Researcher: The target is an exoribonuclease phosphorolytic domain-containing protein.

Its sequence is: MYNFPDYNITAAISLGIKHGDLLLDLNYAEDSTVDVDFNIVMNENMEFIEIQGTAEGDTFKKSQLVELLDLAEKGILDVINIQKKVLNL

The starting minibinder is: GLDDVIFRGDVDRELARQQVRVVERRFPDRVIIEITFVREGGRRLAIVQLIDRNSGRLFFVSVNPNDFRRFLELFSKRLTPTLSPIDRRR

Predicted complex (target, then binder):
């Protein structure tokens, strides 16, 4: 409809913790069996829109959260680069 | 509307249509224009192009296609929490 002079790019990524291991659901296991389930949403400026985490089978520590956020940021950047490539942005 | 949404790529189109119906019914101020399903770099993505009617802004939102309904609802809600009305299209 419009040309795209003004647009916003956002990506969501799911991560998990299973038996202490960090999992990226885009590359690995199903989320139905993880101990902790995370949903993280960021924009192209690497600003967080949503950080959502739920302990399903076991609790998690602050240090695990920090590690998850670092991993999520890297994954989101990769996803946004794919978006730009696919959309010719 | 649902009949105007373009679906591209290798996807379960009926599931995607059902998810669009939910988003459009619950968030009528968010217009989904096109969903592109891609497999790249070992990732599967649904790239959603939508317009927020309240701001008139265009958004490109990537989600895991297996959580499509959940992520579309989240993105629609978060993209326009409190925005001013915009002028007509130019």
């Amino acid at each position: 409809m419009y040309n795209f002079p003004d647009y916003n790019i956002t990506a969501a990524i799911s991560l998990g913790i299973k038996h202490g291991d960090l999992l990226l659901d885009l590359n690995y296991a199903e989320d139905s069996t993880v101990d902790v389930d995370f949903n993280i949403v960021m924009n192209e400026n690497m600003e967080f829109i949503e950080i959502q985490g739920t302990a399903e089978g076991d609790t998690f520590k602050k240090s695990q959260l920090v590690e998850l956020l670092d991993l999520a940021e890297k994954g989101i950047l990769d996803v946004i680069n794919i978006q730009k490539k696919v959309l010719n942005l | 509307g649902l009949d105007d949404v373009i679906f591209r790529g290798d996807v379960d189109r009926e599931l995607a249509r059902q998810q669009v119906r939910v988003v459009e019914r619950r968030f009528p101020d968010r217009v989904i224009i096109e969903i592109t399903f891609v497999r790249e770099g070992g990732r599967r993505l649904a790239i959603v192009q939508l317009i927020d009617r309240n701001s008139g802004r265009l958004f490109f939102v990537s989600v895991n296609p297996n959580d499509f309904r959940r992520f579309l609802e989240l993105f629609s809600k978060r993209l326009t929490p409190t925005l001013s009305p915009i002028d007509r299209r130019r």

Modeller: All structures and binding outcomes here are computed, and none has been tested experimentally.

Researcher: The first mutant carries Ser62Gly and Thr80Glu. Binder Ser62, on strand 3, rests against target Ala11 and hydrogen-bonds to Gln83, while Thr80, on binder helix 2, has no steady contact. What happens?

Modeller: Computed binding goes up, and this becomes the parent for further swaps. Gly62 keeps the backbone hydrogen bonds to target Thr10 and Ala12, and binder Lys77 gains a salt bridge to target Glu50. Removing the side chain may let the strands settle together, though either swap could contribute.

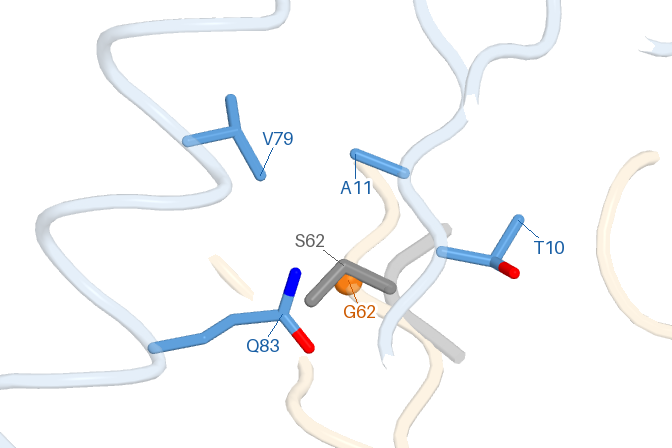
Ser62Gly is shown with the old side chain in gray, the new residue in orange and target Thr10, Ala11, Val79 and Gln83 in blue. Each close-up shows one of several predicted models, with close polar atoms joined by dashes; the description keeps to bonds found in a majority of the models.

Researcher: What about Phe60Asp with Arg70Leu? Phe60, on strand 3, nestles among target Tyr7, Ile9, Leu87 and Leu89, and Arg70, on helix 2, touches target Asn39.

Modeller: This is expected to be a weaker binder. The pose shifts, and of that cluster Asp60 touches only Leu87, while Leu70 still reaches Asn39. A charge among hydrophobic side chains is the likelier cost.

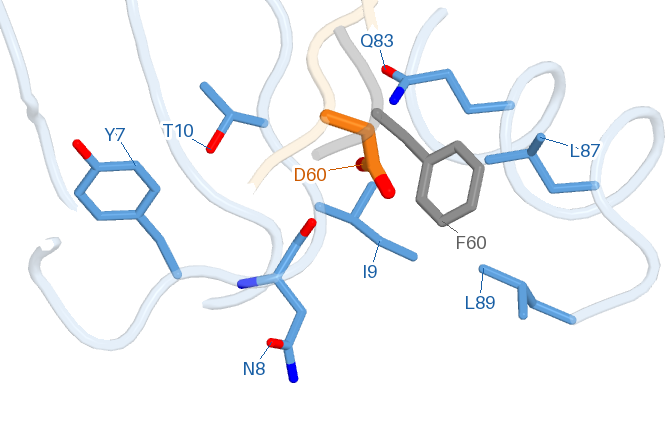
Phe60Asp is shown with target Tyr7, Ile9, Leu87 and Leu89.

Researcher: And Lys77Asn alone, at the helix 2 residue that pairs with target Glu50?

Modeller: Computed binding goes down. Asn77 makes no lasting contact, and binder Leu74 leaves target Thr10. The shorter, neutral side chain presumably cannot replace the salt bridge.

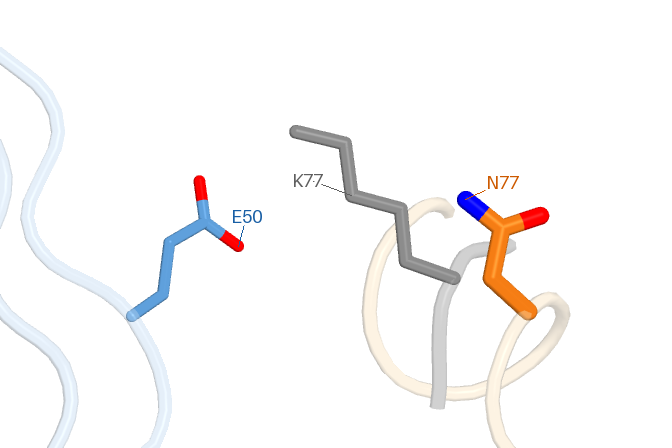
Lys77Asn is shown with target Glu50.

Researcher: Binder Asp67 sits in a loop and hydrogen-bonds to target Ser14. What does Asp67Ala do?

Modeller: Computed binding falls sharply, and no reliable bound arrangement emerges. Alanine's side chain cannot hydrogen-bond, so aspartate may be anchoring or shaping this loop.

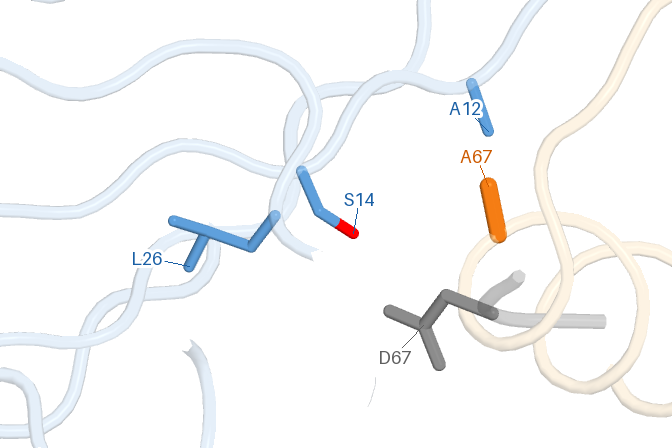
Asp67Ala is laid onto the parent's pose, beside target Ala12, Ser14 and Leu26.

Researcher: Next come Arg8Lys and Ile47Thr. Arg8, on helix 1, grazes target Asn27 and Tyr28, and Ile47, on strand 2, lies against target Gln83, Val86 and Leu87.

Modeller: The mutant is expected to be a much weaker binder, and it cannot be placed on the target with confidence. A smaller, polar threonine probably suits that largely hydrophobic helix face poorly, although the two swaps are not separated.

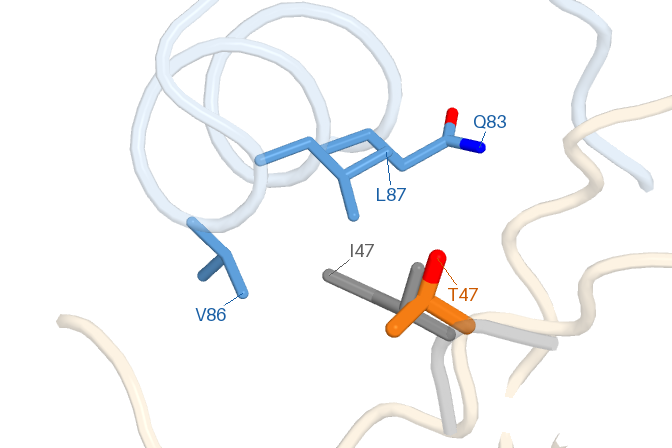
Ile47Thr is shown with target Gln83, Val86 and Leu87.

Researcher: What of Gly62Tyr with Lys77Phe? The glycine bonds through its backbone to target Thr10, Ala12 and Gln83, and the lysine pairs with target Glu50.

Modeller: Computed binding drops steeply, again with no trustworthy pose. Tyrosine may be too bulky where the strands meet, and phenylalanine cannot form a salt bridge, so either could be responsible.

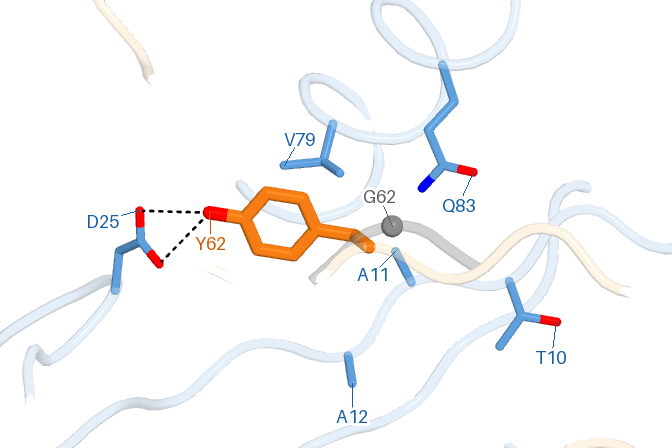
Gly62Tyr is shown with target Thr10, Ala11, Ala12 and Gln83.

Researcher: And Arg57Tyr with Lys77His? Arg57, on strand 3, brushes target Asp6 and Asn8, while Lys77 has its bridge to Glu50.

Modeller: A weaker binder is expected. Neither new residue holds a steady contact. As with asparagine at 77, the missing salt bridge is a plausible cause, since histidine is shorter than lysine and mostly uncharged.

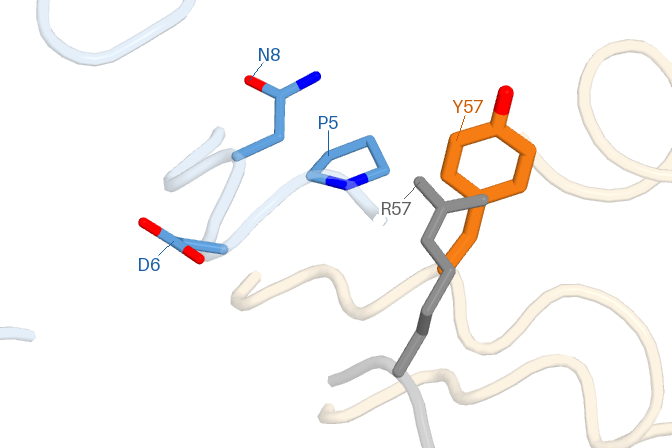
Arg57Tyr is shown with target Pro5, Asp6 and Asn8.

Researcher: How do Phe59Ile and Asn64Ser fare? Phe59, on strand 3, lightly touches target Asn8, and loop residue Asn64 skims target Asp25 and Leu26.

Modeller: Computed binding goes far down. Ile59 has no stable contact, Ser64 grazes target Ala12 and Ser14, and the binder shifts, drawing its Arg43 and Leu45 off target Val79. The faint original contacts do not explain so large a loss.

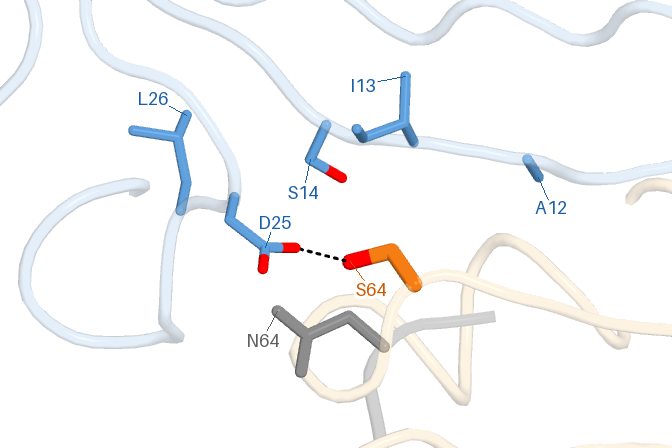
Asn64Ser is shown with target Ala12, Ser14, Asp25 and Leu26.

Researcher: Suppose Arg57Lys, near target Asp6 and Asn8, comes with Asp67Thr, at the hydrogen bond to target Ser14.

Modeller: That is expected to be a far weaker binder. Lys57 keeps the same light contacts, but Thr67 touches Ser14 without the hydrogen bond, and binder Lys77 loses its salt bridge. Given the alanine result, position 67 is the stronger suspect.

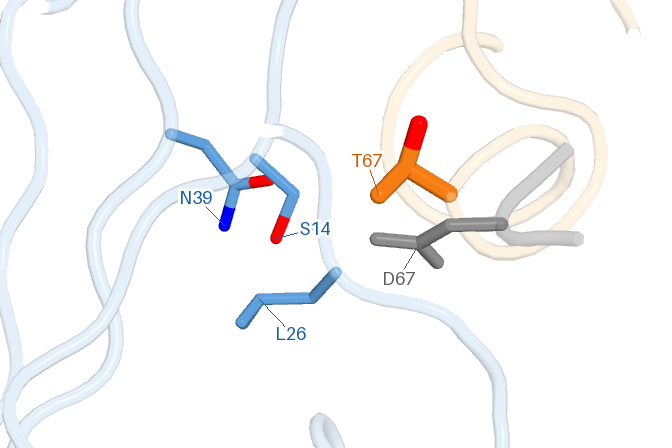
Asp67Thr is shown with target Ser14, Leu26 and Asn39.

Researcher: What about Phe37Leu with Gly62Ser? Phe37, on strand 1, has no steady target contact, and Gly62 pairs with target Thr10 and Ala12.

Modeller: There is a large fall in computed binding. Ser62 keeps the strand pairing but lacks glycine's backbone bond to target Gln83. That fits a preference for glycine, though Phe37Leu might also disturb the binder's own fold.

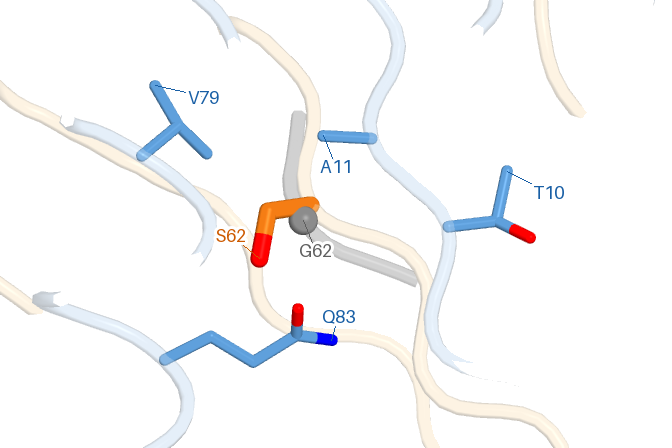
Gly62Ser is shown with target Thr10, Ala11, Val79 and Gln83.

Researcher: Binder Glu40, on strand 1, leans on target Ile82 and forms a salt bridge with Lys85. What does Glu40Tyr give?

Modeller: It is expected to be a much weaker binder. Tyr40 retains Ile82 but loses Lys85, and the pose moves. The charge pair probably helps position the binder's sheet against the target helix.

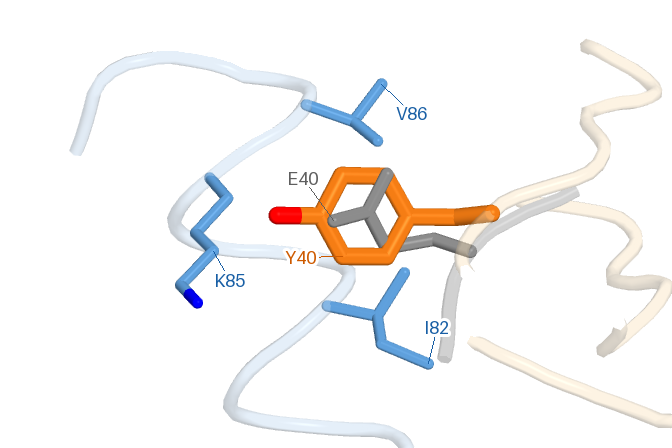
Glu40Tyr is shown with target Ile82, Lys85 and Val86.

Researcher: And Val61Phe, on strand 3, where valine only just reaches target Thr10 and Gln83?

Modeller: Computed binding rises, making this the new parent. Phe61 lies against target Thr10 and Ala12, although binder Leu74 loses its contact with Thr10. The ring seems to cover small side chains on the target strand that valine leaves exposed.

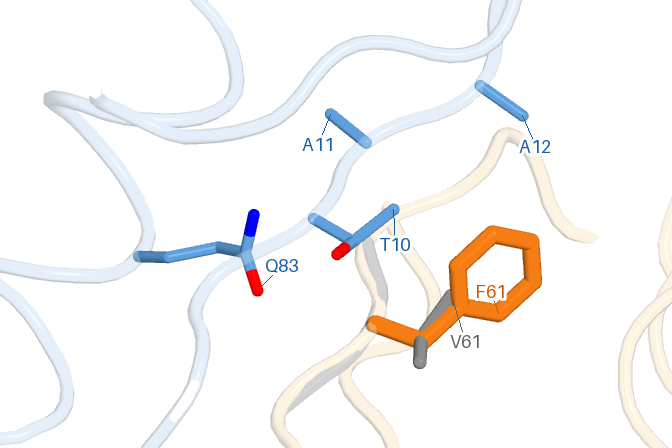
Val61Phe is shown with target Thr10, Ala11, Ala12 and Gln83.

Researcher: On this parent, Asp67 still hydrogen-bonds to target Ser14. What happens with Asp67Lys?

Modeller: Computed binding goes down sharply. Lys67 forms a salt bridge with target Asp31, but the Ser14 bond disappears, as does the one from binder Arg70 to target Asn39. A new charge pair apparently cannot make up for the disturbed contacts around it.

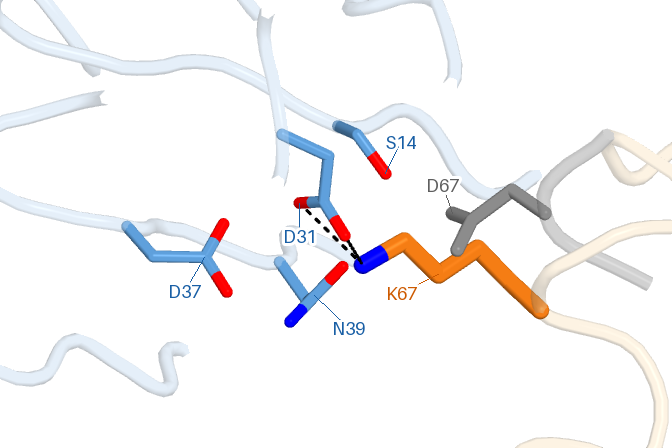
Asp67Lys is shown with target Ser14, Asp31, Asp37 and Asn39.

Researcher: Consider Asp12Asn with Leu45Phe. Binder Asp12, on helix 1, grazes target Tyr28, and Leu45, on strand 2, sits against target Val79 and Ile82.

Modeller: The prediction is a weaker binder. Asn12 has no steady contact. Phe45 keeps both partners, but binder Arg43 no longer lies against target Asp78 and Val79, so the ring may be crowding its neighbour.

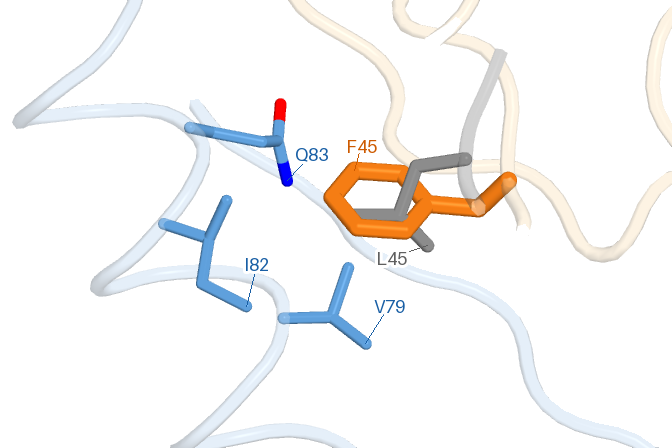
Leu45Phe is shown with target Val79, Ile82 and Gln83.

Researcher: What of Glu40Gln with Phe60His? Glu40 pairs with target Lys85, and Phe60 sits in the target cluster of Tyr7, Ile9, Leu87 and Leu89.

Modeller: Computed binding is far lower. Gln40 loses Lys85, and His60 loses Tyr7 while adding a hydrogen bond to the backbone of target Asn8. The pose shifts, and binder Leu58 comes unpaired from Asn8. Both the lost charge and the more polar ring could contribute.

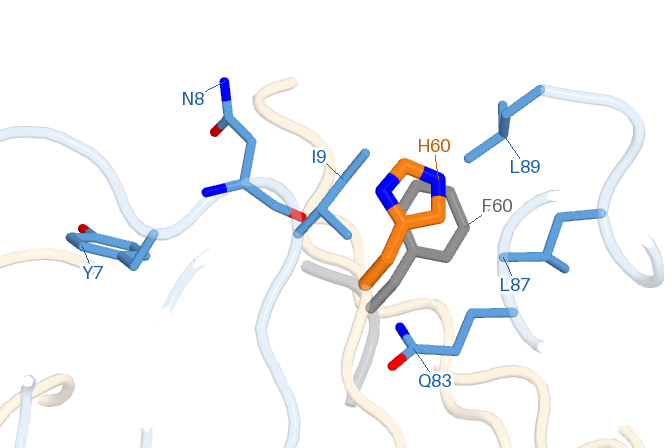
Phe60His is shown with target Tyr7, Asn8, Ile9, Leu87 and Leu89.

Researcher: And Asp67Tyr with Arg78Lys? Asp67 bonds to target Ser14, and binder Arg78, on helix 2, rests on target Ile49.

Modeller: A much weaker binder is expected. Lys78 still meets Ile49, but Tyr67 merely brushes target Ser14 and Asn39, and the binder moves. This again suggests that the loop needs its short, acidic residue.

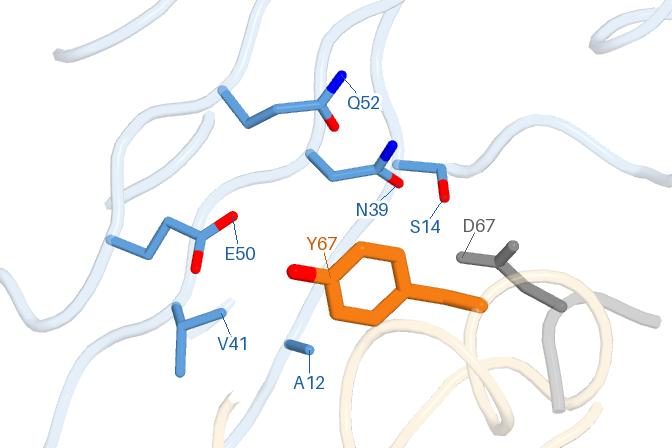
Asp67Tyr is shown with target Ala12, Ser14, Asn39 and Val41.

Researcher: How about Phe60Leu with Gly62Ala, at the target's hydrophobic cluster and the pairing with its Thr10 and Ala12?

Modeller: Computed binding declines. Leu60 keeps target Ile9 and Leu87 but loses Tyr7 and Leu89, Ala62 presses on target Gln83, and binder Leu58 loses its backbone bond to target Asn8. The added methyl may hinder the strands' fit, or leucine may fill the cluster less well.

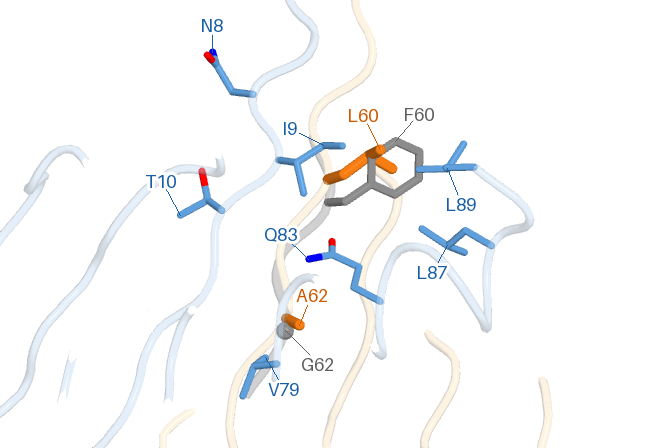
Phe60Leu and Gly62Ala are shown with target Ile9, Thr10, Gln83, Leu87 and Leu89.

Researcher: How about Phe60Ile with Asn64Gln? Phe60 occupies that same cluster, and Asn64 has no steady contact in this parent.

Modeller: This is expected to be a stronger binder, and it becomes the parent. Ile60 touches target Tyr7, Ile9 and Leu87 and preserves the strand pairing. Gln64 reaches target Asp25, and binder Ile51 meets target Phe4. Isoleucine's preference for strands and glutamine's extra length may both help, but neither is tested alone.

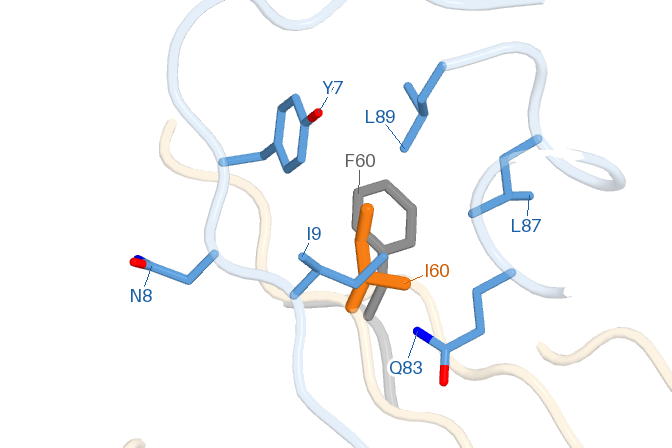
Phe60Ile is shown with target Tyr7, Ile9, Leu87 and Leu89.

Researcher: And Leu58Met with Asp67Gln? Leu58, on strand 3, touches target Phe4 and Tyr7 and pairs with Asn8, while Asp67 now only grazes target Ser14 and Asn39.

Modeller: Computed binding goes down. Met58 adds a backbone bond to target Asp6 but loses Phe4, and Gln67 hydrogen-bonds to Ser14 and Asn39. Binder Glu40 and Arg43 give up some packing against the target helix. The lost packing or the missing charge at 67 may outweigh the new bonds.

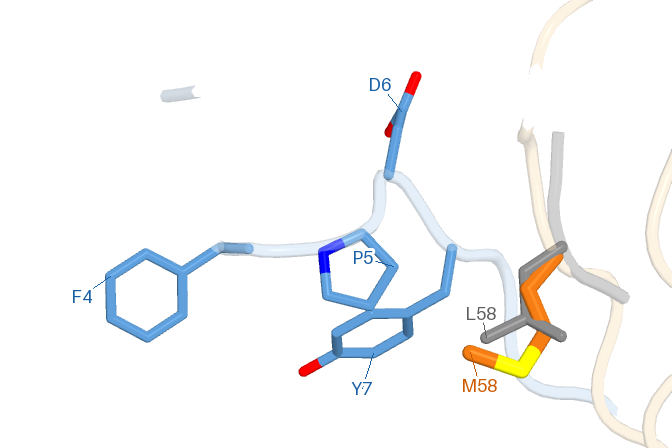
Leu58Met is shown with target Phe4, Pro5, Asp6 and Tyr7.

Researcher: Which design comes out best overall?

Modeller: The one carrying Phe60Ile, Val61Phe, Ser62Gly, Asn64Gln and Thr80Glu. It is expected to be a much stronger binder than the start, and its interface is predicted with confidence.

Its sequence is: GLDDVIFRGDVDRELARQQVRVVERRFPDRVIIEITFVREGGRRLAIVQLIDRNSGRLFIFGVQPNDFRRFLELFSKRLEPTLSPIDRRR

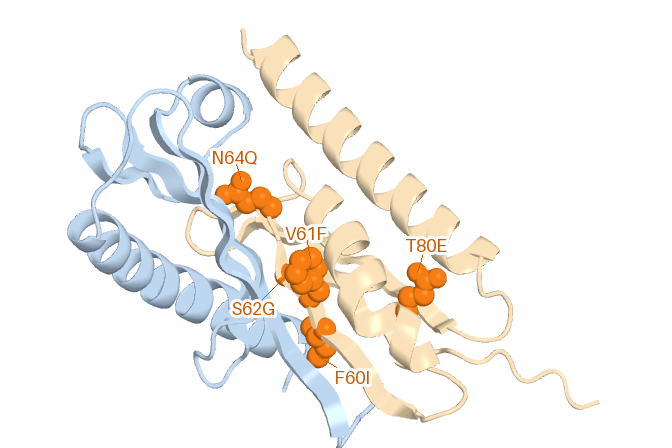
The final complex is shown with the target in pale blue, the binder in pale orange and the side chains that differ from the start as orange spheres.

Researcher: So what does this target want from a binder?

Modeller: The predictions favor a strand that extends the target's sheet, with binder positions 58, 60 and 62 pairing with the backbone of target Asn8, Thr10 and Ala12. Along it, they favor a hydrophobic residue at 60 that reaches target Tyr7, Ile9 and Leu87, as isoleucine and phenylalanine do, then phenylalanine at 61 and glycine at 62. The evidence at 60 and 62 comes only from paired swaps.

Against the target helix, the best design sets hydrophobic Val38, Leu45 and Ile47, flanked by salt bridges from binder Glu40 to target Lys85 and from binder Arg43 to target Asp78. The predictions also favor keeping binder Asp67 and Lys77. Every mutant replacing either has lower computed binding, although neither holds a steady contact in the final model.

They argue against polar or charged residues at binder positions 47 and 60, extra bulk at 45 and 62, and losing the negative charge at 40 or 67. A new hydrogen bond or salt bridge is no guarantee of better computed binding when existing contacts are lost along with it.